# Varying a nanobody against a cassava protease inhibitor-like protein

The target was a protein from cassava (Manihot esculenta), annotated as Glu S. griseus protease inhibitor-like. Its binding site consisted mostly of loops, bordered by a strand and a helix.

Target sequence: MERRMDQEICPPGKWAWPELVGKDGKVAAAIIEKENKNVRAIVVSVNAPRDVMQLCHRVRVVVDENGKVVRTPIIG

Starting nanobody: EVQLVESGGGLVQAGGSLRLSCAASGSISKIFVMGWYRQAPGKQRVVVASIYDRGLITYSNSVKGRFTISRDNAKNTVYLQMNSLKPEDTAVYYCWLDTDDKNLYWGQGTQVTVSS

Predicted structure:
């Protein structure tokens, strides 16, 4: 969804990382920022209050209590 | 500690122009990206324009060609020149920035009203 709103709105480049589900959150964040220099990856707990705002430079890496990625990281 | 102060909003007739300014004050780390979002009544806040420290500038399709974002790095100030304004540009415009250490800041918003 967010990728298509992004062609002239959000930074160009990779916008979704389905291959990172199950990986360590810190490792995933580093990979994301290496693969798209126009984003900042932020590790957040699945239990944290959710911000519904869409931000073009942000990728939320949602992790469980073991620090493992539980959702596909996407720009938003 | 960090404060974003917006100015330049107001009432203008369609076809007119406004220039928004947003100055960041306080002890602020290196800025990664800054810019403008807007929120029309009953709508969610959406991106208008962004300017990255790396030099990338992006615009939403609805404003491309009419709005120009710029920044003054010495003053930590971002500007939005809005030309050829339309009634659908009516919104509260929010300045924002994010830093290299991932600190996100928002301004209080400034109203822009475009009458037909």
């Amino acid at each position: 969804m967010e990728r298509r709103m992004d062609q002239e709105i959000c930074p160009p480049g990779k916008w979704a990382w389905p291959e990172l589900v199950g990986k360590d959150g810190k490792v995933a964040a580093a990979i994301i920022e290496k693969e798209n220099k126009n984003v900042r990856a932020i590790v957040v707990s699945v239990n944290a209050p959710r911000d519904v705002m869409q931000l073009c430079h942000r990728v939320r890496v949602v992790v469980d209590e073991n620090g493992k990625v539980v959702r596909t990281p996407i720009i938003g | 500690e960090v404060q974003l102060v917006e100015s330049g909003g107001g009432l203008v007739q369609a076809g007119g122009s406004l220039r928004l300014s947003c100055a960041a004050s306080g002890s602020i780390s290196k800025i990664f990206v800054m810019g403008w979002y807007r929120q029309a009544p009953g709508k969610q806040r959406v991106v208008v324009a962004s300017i990255y420290d790396r030099g990338l500038i992006t615009y939403s399709n609805s404003v491309k060609g009419r709005f120009t974002i710029s920044r003054d790095n010495a003053k930590n100030t971002v500007y939005l020149q809005m030309n050829s304004l339309k009634p659908e540009d009516t919104a509260v415009y929010y300045c924002w920035l994010d830093t290299d250490d991932k600190n996100l800041y928002w301004g209080q918003g400034t109203q822009v009203t475009v009458s037909s």

The starting design touched the target's Glu8, Ile9 and Pro11 near the N-terminus, Glu33 in the helix, the stretch from Lys37 to Ile42, and the loop from Met53 to His57. Numbering is sequential along each chain and follows no antibody scheme.

All structures and effects on binding here were computed, not measured, from a model's assessment of the interface. Each variant changed one nanobody residue and was compared with the working design, the best one up to that point.

## Leucine in place of Phe32

Predicted binding was far weaker with leucine at this CDR1 position. Phe32 had rested against the target's Asn38, Val39 and Arg40, whereas the variant could not be placed reliably on the target. Leucine is hydrophobic too, but probably could not substitute for a broad, flat ring. The starting design remained the working design.

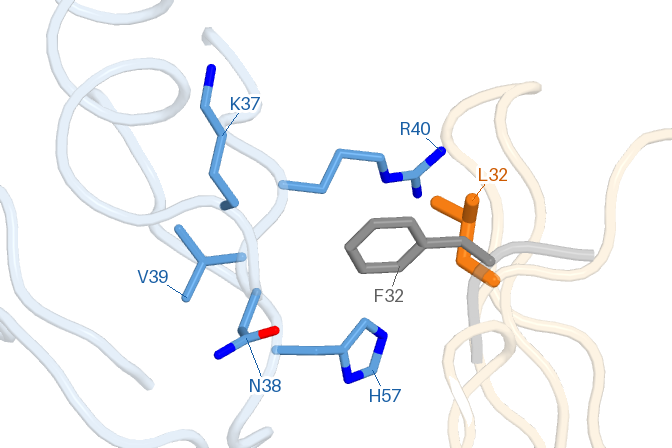
Leucine (orange) in place of Phe32 (gray), with target residues Lys37 to Arg40 and His57 in blue. These views use one predicted model apiece and draw its polar contacts as dashes; the text goes by what most predictions agree on, which may be fewer bonds.

## Valine in place of Asp100

This CDR3 change was predicted to be harmless, though no improvement. Asp100 had held the target's Arg40 through a salt bridge and a backbone hydrogen bond, while valine only grazed it. The nanobody's Tyr37 also lost its hydrogen bond to the backbone of target Cys56. These bonds appeared dispensable, but the working design kept aspartate.

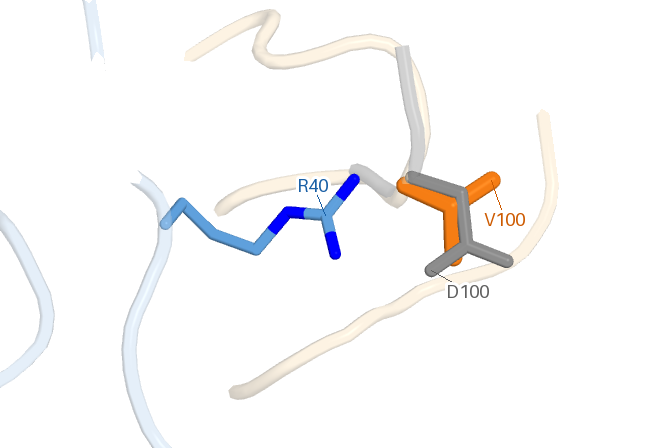
Valine in place of Asp100, beside the target's Arg40.

## Methionine in place of Phe32

Methionine brought a large predicted loss and was discarded. With the ring gone from the target's Asn38, Val39 and Arg40, no dependable binding arrangement emerged. A long, flexible hydrophobic chain seemed no better a substitute than a branched one.

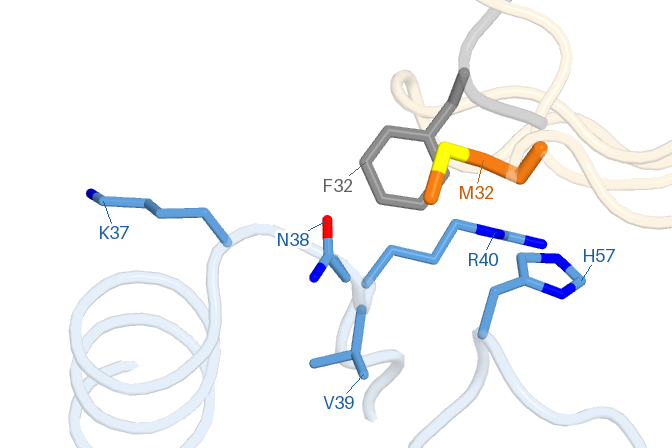
Methionine in place of Phe32, near the target's Lys37 to Arg40 and His57.

## Asparagine in place of Phe32

Asparagine was computed to be highly unfavorable. Its small amide could in principle hydrogen bond with the target's Asn38 or Arg40, but it offers little nonpolar surface, and the model of the complex was again uncertain. Phenylalanine stayed.

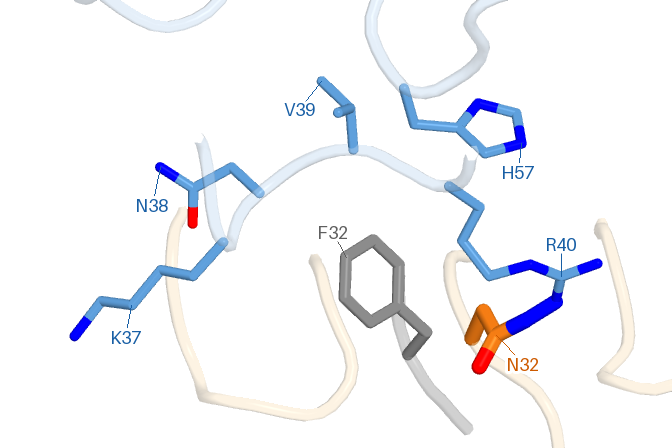
Asparagine in place of Phe32, with the target's Lys37 to Arg40 and His57.

## Histidine in place of Lys102

Predicted binding was weaker with histidine in this part of CDR3. Lys102 had formed a salt bridge with the target's Glu33, hydrogen bonded to the backbone of Ala41, and lain along Arg40 and Ile42, despite sharing Arg40's charge. The variant had no trustworthy position on the target. Shorter and mostly neutral, histidine probably lacked the necessary reach and charge, and lysine was retained.

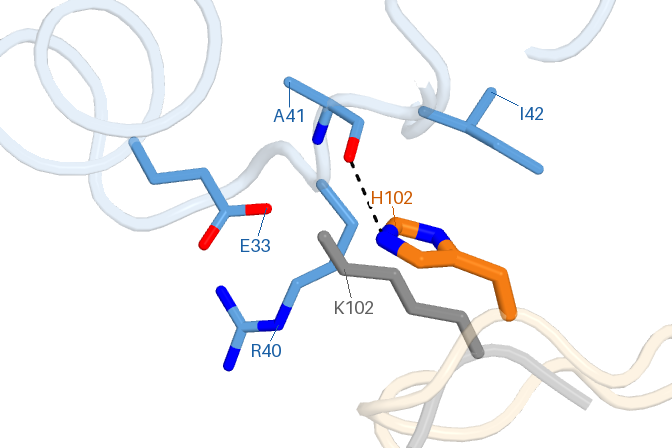
Histidine in place of Lys102, near the target's Glu33, Arg40, Ala41 and Ile42.

## Threonine in place of Ile57

Threonine at this CDR2 position gave a predicted gain and entered the working design. Neither side chain consistently touched the target, but contacts shifted elsewhere. The nanobody's Ser50 and Thr58 gained hydrogen bonds to target Glu8, and its Val47 moved from target Ile9 to Glu8. Nanobody Tyr37 let go of target Leu55 and the Cys56 backbone. The smaller, more polar residue may have helped indirectly, by letting CDR2 settle around Glu8.

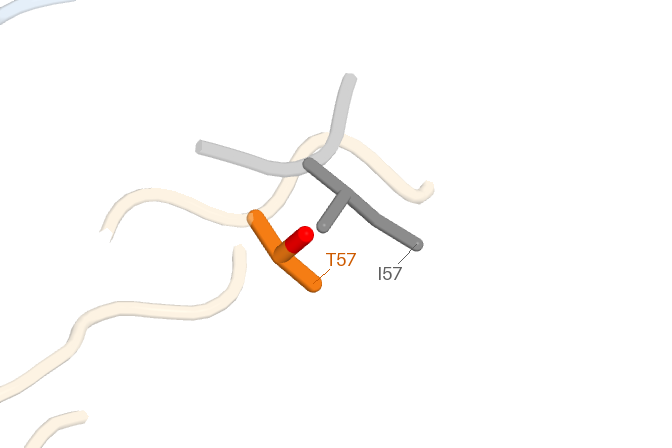
Threonine in place of Ile57, with no target residue close enough to draw.

## Tyrosine in place of Asp98

This CDR3 change was predicted to be harmful and was dropped. Asp98 had touched and hydrogen bonded to the target's His57. Tyrosine lay against His57 and Arg40 but lost the bond. Nanobody Tyr52 gained a hydrogen bond to the His57 backbone and Leu56 reached target Asn38, while Phe32 left His57 and Trp96 left target Leu55. The bulky ring may have disturbed its neighbors' fit.

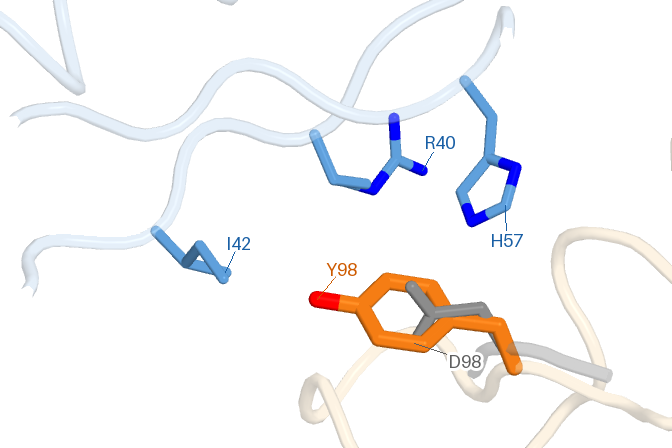
Tyrosine in place of Asp98, with the target's Arg40, Ile42 and His57.

## Glutamate in place of Leu56

Glutamate here in CDR2 was computed to be unfavorable, so leucine stayed. The change traded a nonpolar contact with the target's Pro11 for a hydrogen bond to its Asn38. Nanobody Tyr37, Tyr52 and Arg54 gained contacts, while Trp96 lost target Leu55. A charged group is costly to strip of water, and the new bond may not have repaid that cost.

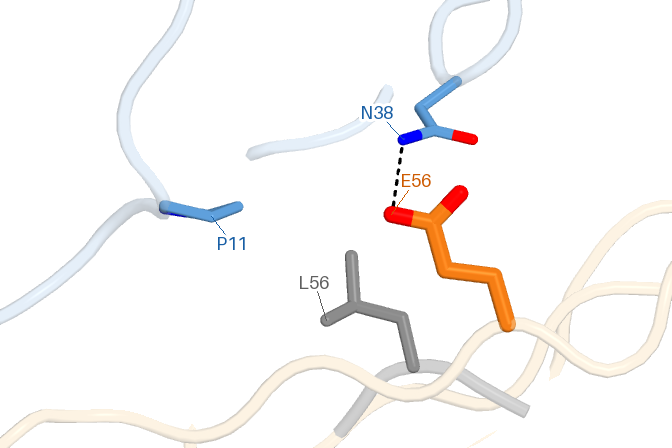
Glutamate in place of Leu56, beside the target's Pro11 and Asn38.

## Asparagine in place of Asp53

Predicted binding was stronger with asparagine, which was carried forward. This CDR2 position had no lasting target contact before or after. Elsewhere, nanobody Tyr52 gained contact with target Asn38, and the backbone of nanobody Ser62 hydrogen bonded to target Asp6. Removing a charge while keeping the shape may have adjusted the loop, though the contacts did not establish a cause.

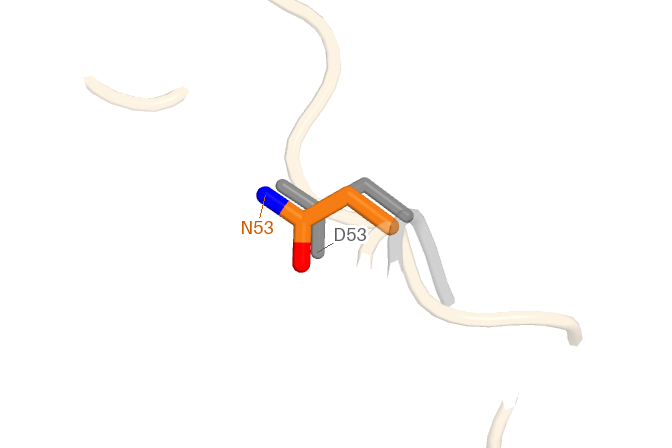
Asparagine in place of Asp53, with no target residue near enough to show.

## Phenylalanine in place of Tyr59

This change at the end of CDR2 was predicted to be helpful and joined the working design. Both residues made the same backbone-to-backbone hydrogen bond with the target's Ile9, which needs no side-chain hydroxyl. The only addition was nanobody Ser62 nestling against target Asp6, so the reason for the gain remained largely unclear.

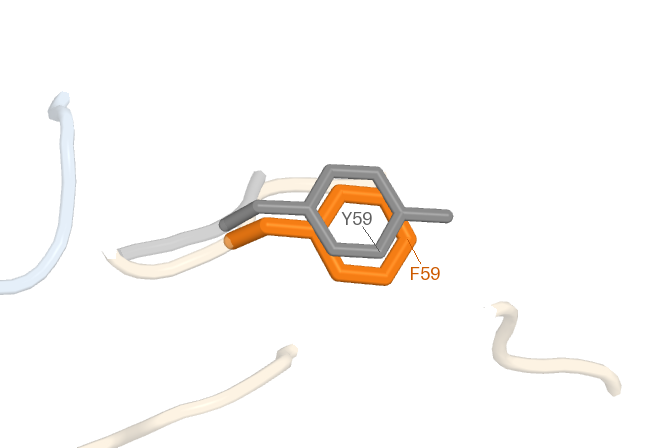
Phenylalanine in place of Tyr59, with no target residue drawn because none is close enough.

## Isoleucine in place of Leu56

Isoleucine left predicted binding about the same and was not adopted. Leucine had leaned on the target's Pro11, while its isomer only brushed Pro11 and Asn38. Taken with the glutamate variant, this suggested that nonpolar character mattered more here than a snug fit.

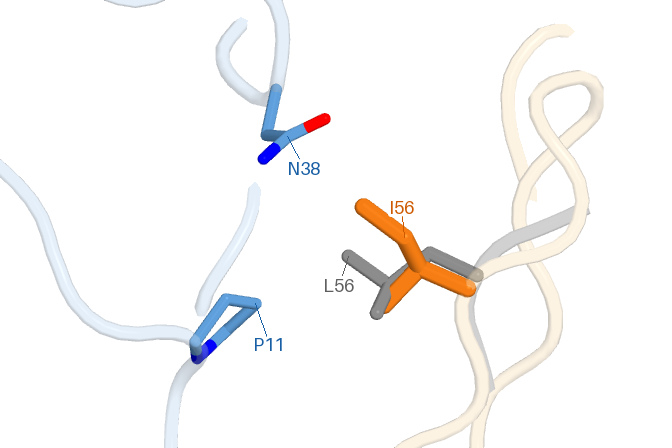
Isoleucine in place of Leu56, next to the target's Pro11 and Asn38.

## Glutamate in place of Asp98

Lengthening this acidic side chain caused a large predicted loss, and aspartate stayed. Glutamate kept the contact and hydrogen bond with the target's His57 and added a salt bridge to its Arg58. Nanobody Arg54 and Leu56 also gained contacts, but Val46, Thr58 and Lys102 lost theirs with target Gln7, Pro11 and Ala41, respectively. The extra carbon may have nudged the whole nanobody out of position.

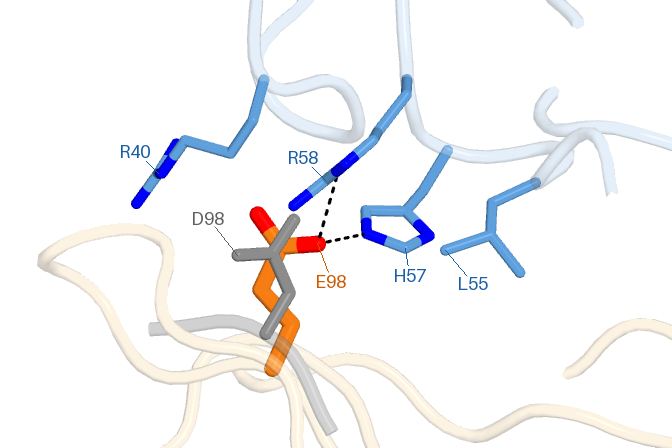
Glutamate in place of Asp98, among the target's Arg40, Leu55, His57 and Arg58.

## Leucine in place of Phe32, revisited

On the working design that now carried Thr57, Asn53 and Phe59, leucine was again predicted to be very harmful. Phe32 by then touched the target's His57 as well as Asn38, Val39 and Arg40, and without it the nanobody could not be positioned with confidence. The accumulated changes had apparently not relieved the need for the ring, which was kept.

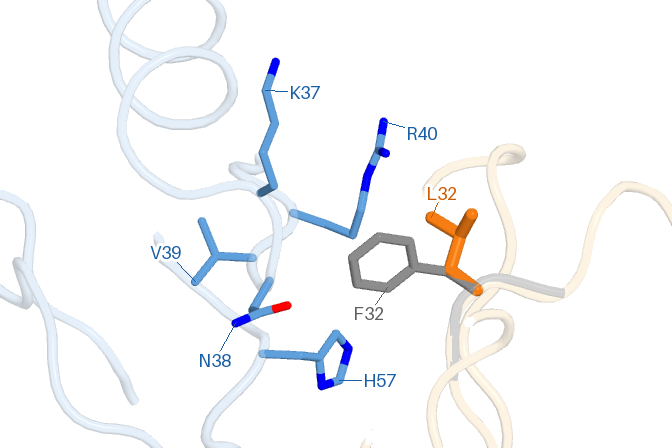
Leucine in place of Phe32, laid onto the earlier design's pose, with the target's Lys37 to Arg40 and His57.

## Phenylalanine in place of Tyr52

Removing this CDR2 hydroxyl made predicted binding much weaker, and tyrosine was retained. Phenylalanine still touched the target's Asn38 and His57, and added Pro11. Farther away, the nanobody's framework Arg38 lost its salt bridge to target Asp6, and Val46 lost target Asp6 and Gln7. The hydroxyl had shown no hydrogen bond to the target in the working design, so local contacts did not explain the loss.

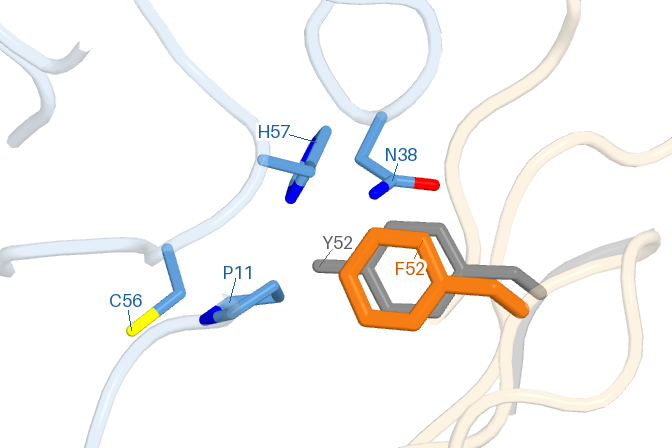
Phenylalanine in place of Tyr52, with the target's Pro11, Asn38, Cys56 and His57.

## Serine in place of Asp98

Serine was computed to be strongly unfavorable and was set aside. It still touched the target's His57 but no longer hydrogen bonded to it. Nanobody Tyr37, Tyr52 and Arg54 gained contacts, while Arg38 and Val46 lost target Asp6, and Arg45 lost target Met53. Since tyrosine and glutamate had also fared worse, this position seemed to need aspartate's particular combination of length and charge.

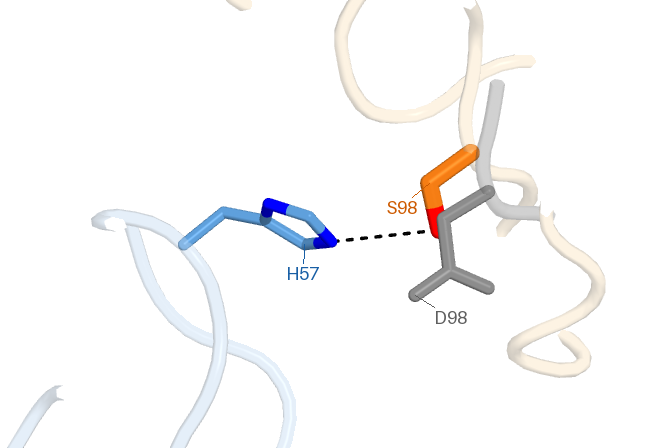
Serine in place of Asp98, beside the target's His57.

## Phenylalanine in place of Thr58

A large predicted loss followed this CDR2 change, so threonine stayed. Thr58 had hydrogen bonded to the target's Glu8 and touched both Glu8 and Pro11. The ring, unable to donate that bond, lay against Cys10 and Pro11 instead. Nanobody Asp100 regained its salt bridge to target Arg40, but Arg38 and Val46 lost their hold around target Asp6 and Gln7. The bulk and missing hydroxyl probably unsettled the target's N-terminal loop.

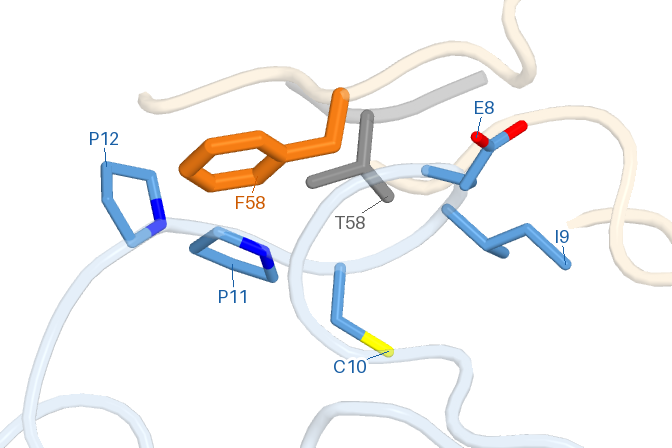
Phenylalanine in place of Thr58, alongside the target's Glu8 to Pro12.

## The final design

The best design overall carried threonine in place of Ile57, asparagine in place of Asp53 and phenylalanine in place of Tyr59. Its predicted binding was far stronger than that of the starting design, and its interface was modelled with confidence.

Final nanobody: EVQLVESGGGLVQAGGSLRLSCAASGSISKIFVMGWYRQAPGKQRVVVASIYNRGLTTFSNSVKGRFTISRDNAKNTVYLQMNSLKPEDTAVYYCWLDTDDKNLYWGQGTQVTVSS

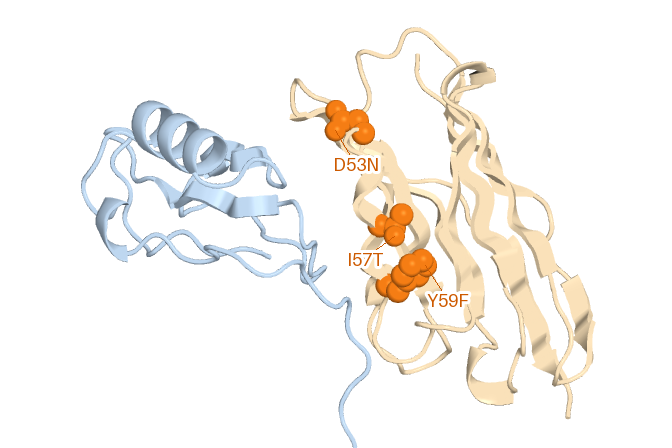
The whole final complex, with the target in pale blue, the nanobody in pale orange and the side chains that differ from the start as orange spheres.

## What this target wants from a binder

The predictions favored an aromatic ring at nanobody position 32, spanning the target's Asn38 to Arg40 and His57. They also favored aspartate at 98 for His57, a long, positive lysine at 102 for Glu33, tyrosine at 52 and a nonpolar residue at 56. The charge at 100 appeared optional.

Along the target's N-terminal loop, the preferred model placed the small hydroxyl side chains of nanobody Ser50 and Thr58 at Glu8, and the backbone of Phe59 at Ile9. Nanobody Arg38, Val46 and Ser60 to Ser62 engaged the stretch around target Asp6. These framework residues were never varied, but several large predicted losses coincided with fewer contacts there.

The predicted gains came from modest CDR2 changes to side chains without steady target contacts of their own. The predictions argued against replacing the ring at 32, resizing Asp98, swapping Lys102 for histidine, removing the hydroxyl at 52, or adding bulk at 58 or a negative charge at 56, even when the change offered a new hydrogen bond or salt bridge.